Editing an antibody Fv against a fish interferon

The target is interferon a3-like from Simochromis diagramma, possibly one domain of it: MPLQDEDKLAFIVQILEEVAALFEEHRSSAPWEENTVENFLNIVNKQAEELRSCIGSHSYTTQKVQRRTEMYFKRLSNEILKKNGYSAEAWETIRNITKDHLSQCGFLVNSLGNAH

The binder starts as this Fv: VH: EVQLQQSGPELVQPGASVKISCKTSGYGSANALVHWVKQSHGKSLEWIGGILLENGSTSYKQSFKDKATLTVDKSSSTAYMELNSLTSEDSAVYYCATAFREYWGQGTLVTVSA VL: DILLTQSPAILSVSPGERVSFSCRASQSISDALHWFQQRINGSPRLLIEYASSSLSGIPSRFSGSGSGTDFTLTINSVESEDIADYYCQQSYSLEDTFGSGTKLEIK

The site is a mostly helical target surface running from M71 to D100, where charged side chains surround hydrophobic ones. Numbering is sequential along each chain; binder residues are marked heavy or light, and unmarked ones are the target's. All structures and binding effects here come from computation, not experiment. Each trial modifies the reference, the best design so far.

Trial 1 is heavy A99W + light Y50K + light L55M. Heavy A99 grazes E79 and I80, light Y50 rests against M71, K74 and R75 and hydrogen-bonds to N78, and light L55 has no stable contact. On this prediction, the edits would make binding much weaker. No reliable pose emerges; crowding by tryptophan or repulsion between lysine and the basic patch could be responsible.

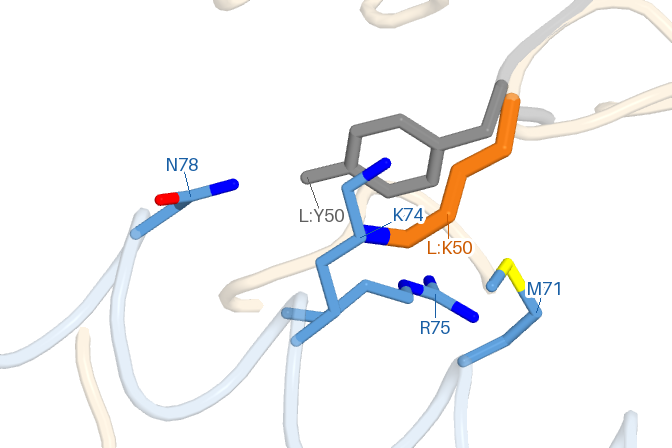
Light Y50K overlaid on the earlier pose near M71, K74, R75 and N78, with the old side chain gray, the new orange and target residues blue. Each close-up shows one of several predicted models, with close polar atoms joined by dashes; the text goes by what most predictions agree on, which may be fewer bonds.

Trial 2 is heavy S29P + light A32L. The serine brushes Y72, and the alanine has no regular partner. Predicted binding is tentatively unchanged. Proline meets Y72 and I97 and leucine reaches N78, but losing the heavy F100 contact with L76 and the light Y50 bond to N78 may offset this.

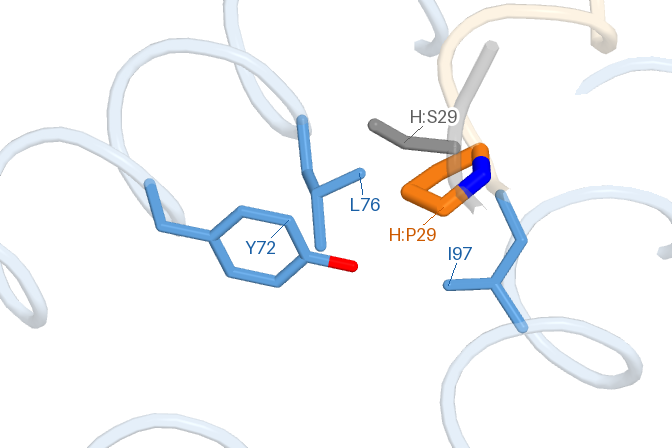
Heavy S29P with Y72, L76 and I97.

Trial 3, heavy V34L, changes a residue with no lasting target contact. If it is applied, binding is expected to stay flat. Leucine finds no partner either, and heavy E54 loses its hydrogen bond to N96 at no evident cost.

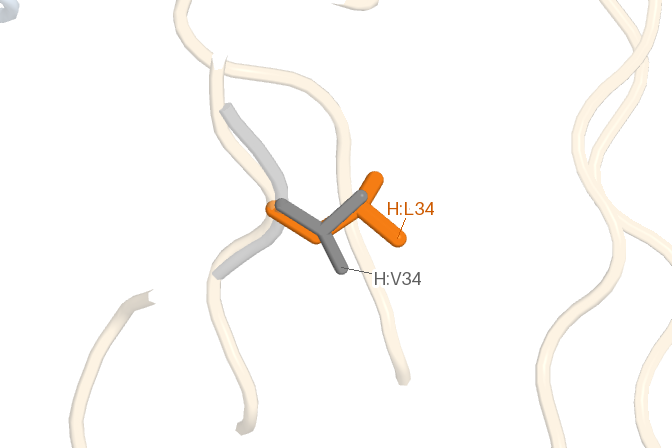
Heavy V34L, with no target residue near enough to draw.

Trial 4 is heavy L33Y + N55S + R101Y. The leucine touches I80, the asparagine hydrogen-bonds to the E89 backbone, and the arginine pairs with E79 while close to the like-charged K83. In silico, these edits should raise affinity, and they become the reference. Heavy Y33 lies against K83 and N84, heavy S55 still touches E89, and heavy Y101 disengages. The ring at 33 plausibly offers more surface, though no edit is isolated.

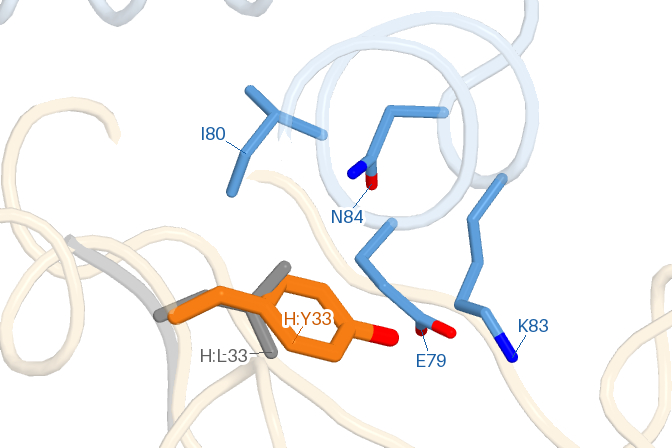
Heavy L33Y with E79, I80, K83 and N84.

Trial 5 is heavy S29P alone; the serine now hydrogen-bonds to Y72 and touches I97. On this prediction, binding would be no different. Proline contacts both, apparently trading a hydrogen bond for nonpolar contact, while heavy Y27 gains a bond to D100.

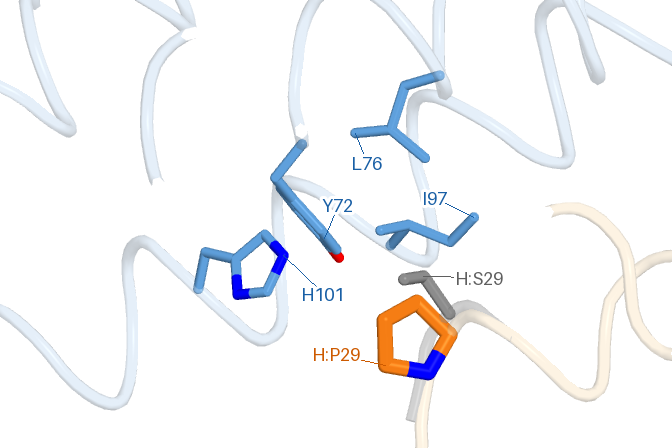
Heavy S29P with Y72, L76, I97 and H101.

Trial 6 is heavy S29D + heavy S55P + light Y50N. The serines touch Y72 and I97, and E89, respectively, while the tyrosine spans M71, K74, R75 and N78. Predicted binding is sharply reduced, tentatively. The complex cannot be placed reliably, so the lost ring, the new charge and a constrained loop all remain suspects.

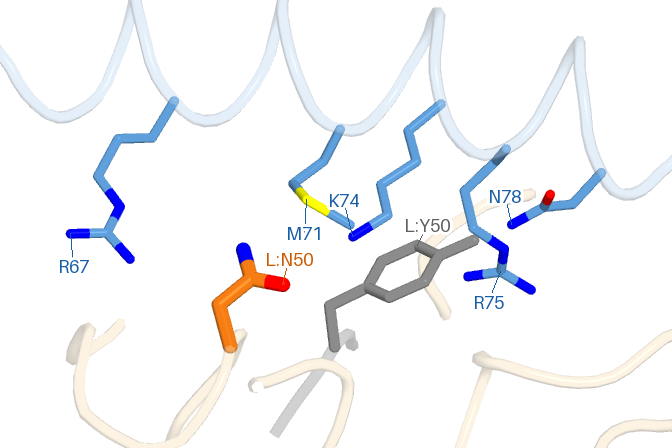
Light Y50N with R67, M71, K74, R75 and N78.

Trial 7, light L94Q, replaces a leucine lying against K82. If it is applied, binding is expected to go up, and this becomes the reference. Glutamine rests on K83 and hydrogen-bonds to its backbone. An amide probably suits this polar helix end because it can satisfy a backbone group that leucine cannot.

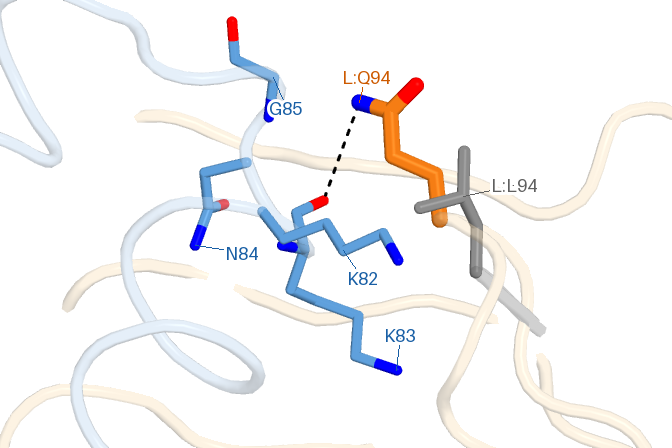
Light L94Q with K82, K83, N84 and G85.

Trial 8 is heavy S29P + S55N, changing the serine at Y72 and I97 and the one at E89. In silico, the pair should not alter affinity. Proline keeps both neighbours and asparagine recovers the E89 backbone bond, which suggests heavy N55S contributed little to trial 4.

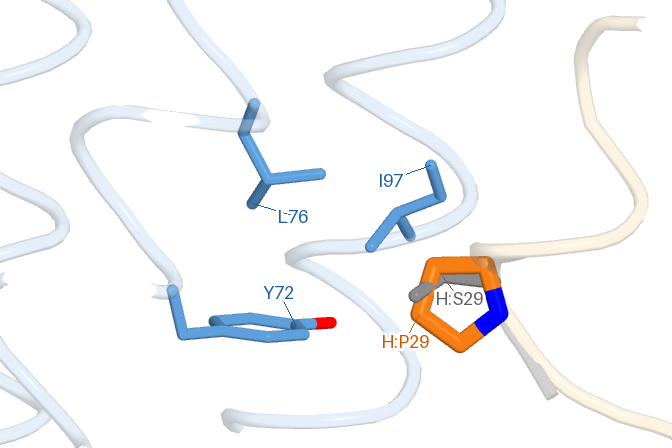
Heavy S29P with Y72, L76 and I97.

Trial 9 is heavy F100V + light Y92W. The phenylalanine nestles among Y72, R75, L76 and E79, and the tyrosine's backbone bonds to K82. On this prediction, binding would be much weaker. Tryptophan preserves that bond, but valine retains only R75, and heavy Y33 leaves K83 and N84. The smaller side chain at 100 is the likelier cause, since it no longer spans the patch.

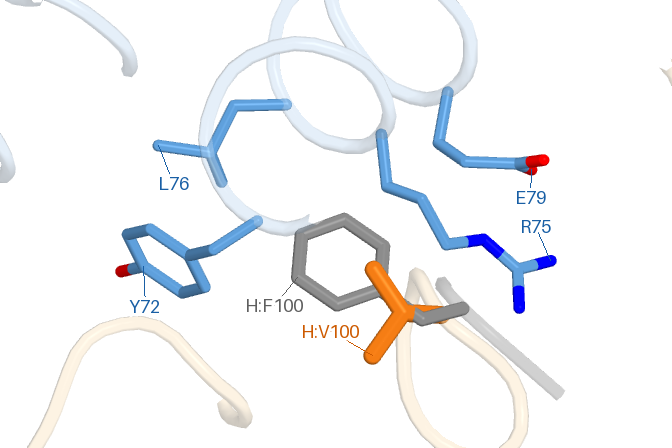
Heavy F100V with Y72, R75, L76 and E79.

Trial 10 is heavy Y33V + light Y50D, replacing the ring against K83 and N84 and the ring across M71, K74, R75 and N78. Predicted binding is greatly reduced, tentatively. Valine only skims I80, and aspartate keeps just M71, forming no salt bridge with the nearby basic residues. Lost surface at either position could explain the drop.

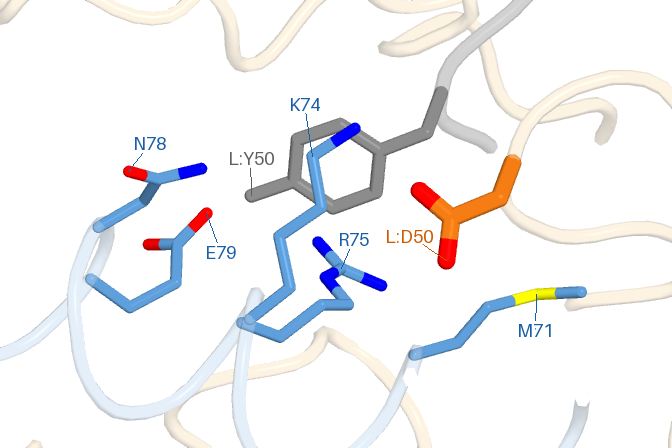
Light Y50D with M71, K74, R75, N78 and E79.

Trial 11 is light Y50F + D96M. The tyrosine has the same partners, including its bond to N78; the aspartate pairs with K83 and sits near E79. If these edits are applied, binding is expected to go far down. No dependable pose results. Phenylalanine keeps the ring, so the missing hydroxyl or the missing salt bridge may be at fault.

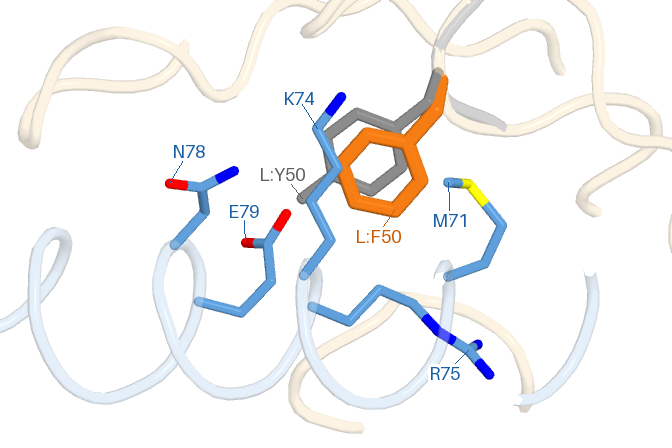
Light Y50F overlaid on the earlier pose near M71, K74, R75, N78 and E79.

Trial 12 is heavy E54L + Y101R. The glutamate only brushes N96, and the tyrosine has no consistent contact. In silico, the pair should raise affinity, and it becomes the reference. Arginine restores the E79 salt bridge, leucine lightly touches E92, T93 and N96, and light Y50 gains a bond to E79 while leaving R75. The ion pair may help, as may removing an acid near E92.

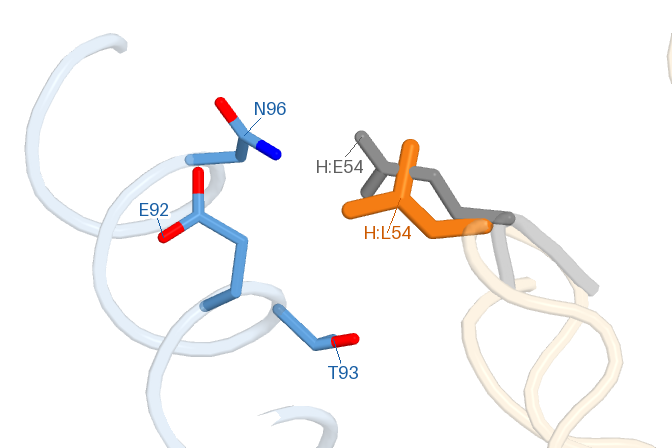
Heavy E54L with E92, T93 and N96.

Trial 13 is heavy L52I + A99G. The leucine covers N84, E89, A90 and T93, and the alanine grazes E79 and I80. On this prediction, binding would be much weaker. Isoleucine loses E89, glycine loses I80, and the light Y50 bond to E79 disappears. Altered branching or a looser CDR-H3 could be the cause.

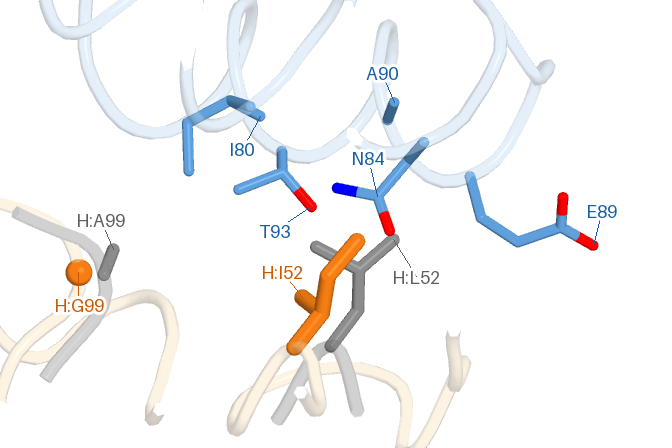
Heavy L52I + A99G with I80, N84, E89, A90 and T93.

Trial 14 is heavy L52I + S55L, changing that same leucine and the serine touching E89. Predicted binding is strongly reduced, tentatively. Isoleucine loses T93 this time, and the new leucine still touches E89. Such small contact changes do not explain so large a drop, though isoleucine is common to this trial and the previous one.

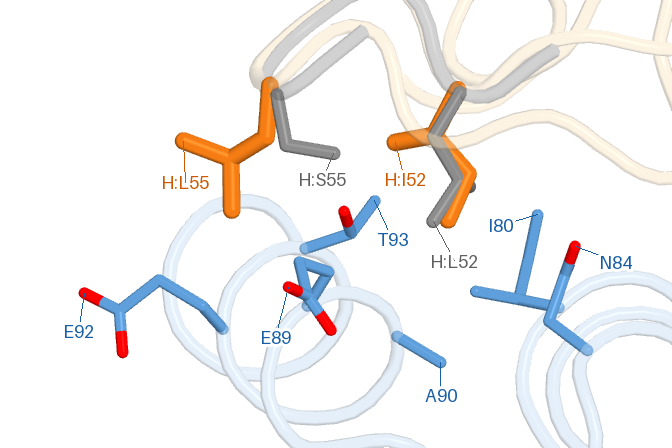
Heavy L52I + S55L with I80, N84, E89, A90, E92 and T93.

Trial 15 is heavy S29P, where serine bonds to Y72 and lies against it and I97. If it is applied, binding is expected to stay flat. Proline keeps both contacts without the hydrogen bond, which again seems dispensable.

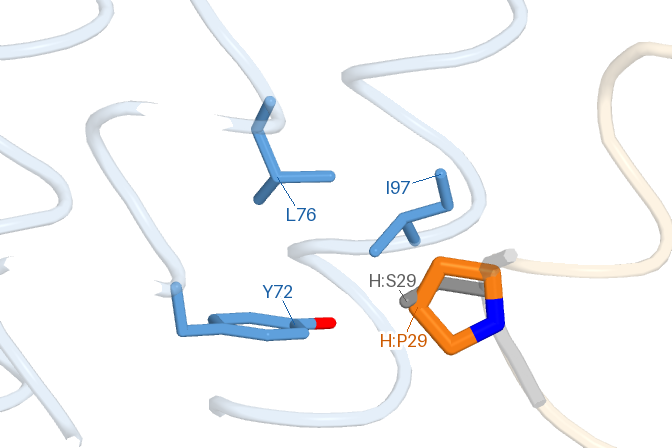
Heavy S29P with Y72, L76 and I97.

The best design comes from trial 12 and carries heavy L33Y + E54L + N55S and light L94Q. It is predicted to bind far better than the start, with moderate confidence in the modelled interface: VH: EVQLQQSGPELVQPGASVKISCKTSGYGSANAYVHWVKQSHGKSLEWIGGILLLSGSTSYKQSFKDKATLTVDKSSSTAYMELNSLTSEDSAVYYCATAFREYWGQGTLVTVSA VL: DILLTQSPAILSVSPGERVSFSCRASQSISDALHWFQQRINGSPRLLIEYASSSLSGIPSRFSGSGSGTDFTLTINSVESEDIADYYCQQSYSQEDTFGSGTKLEIK

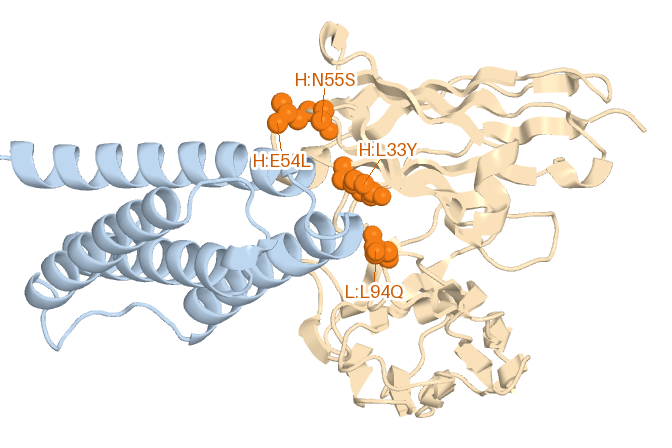
The final complex, with the target pale blue, the binder pale orange and side chains that differ from the start as orange spheres.

The predictions favor aromatic rings against these helices: phenylalanine at heavy 100 between Y72 and E79, tyrosine at heavy 33 against K83 and N84, and tyrosine at light 50, covering M71 and K74 while bonding to N78 and E79. Complementary charges surround them, with light D31, E49 and D96 facing K74, R75 and K83, and heavy R101 facing E79. Glutamine at light 94, bonding to the K83 backbone, is the one gain traced to a single edit. Leucine appears to suit heavy 52 and 54, while heavy 29 accepts serine or proline and heavy 55 serine or asparagine.

The predictions argue against shrinking those rings, replacing light Y50 or D96, putting isoleucine at heavy 52, or moving heavy A99 to tryptophan or glycine. Each warning rests on combined edits, so individual blame remains an inference.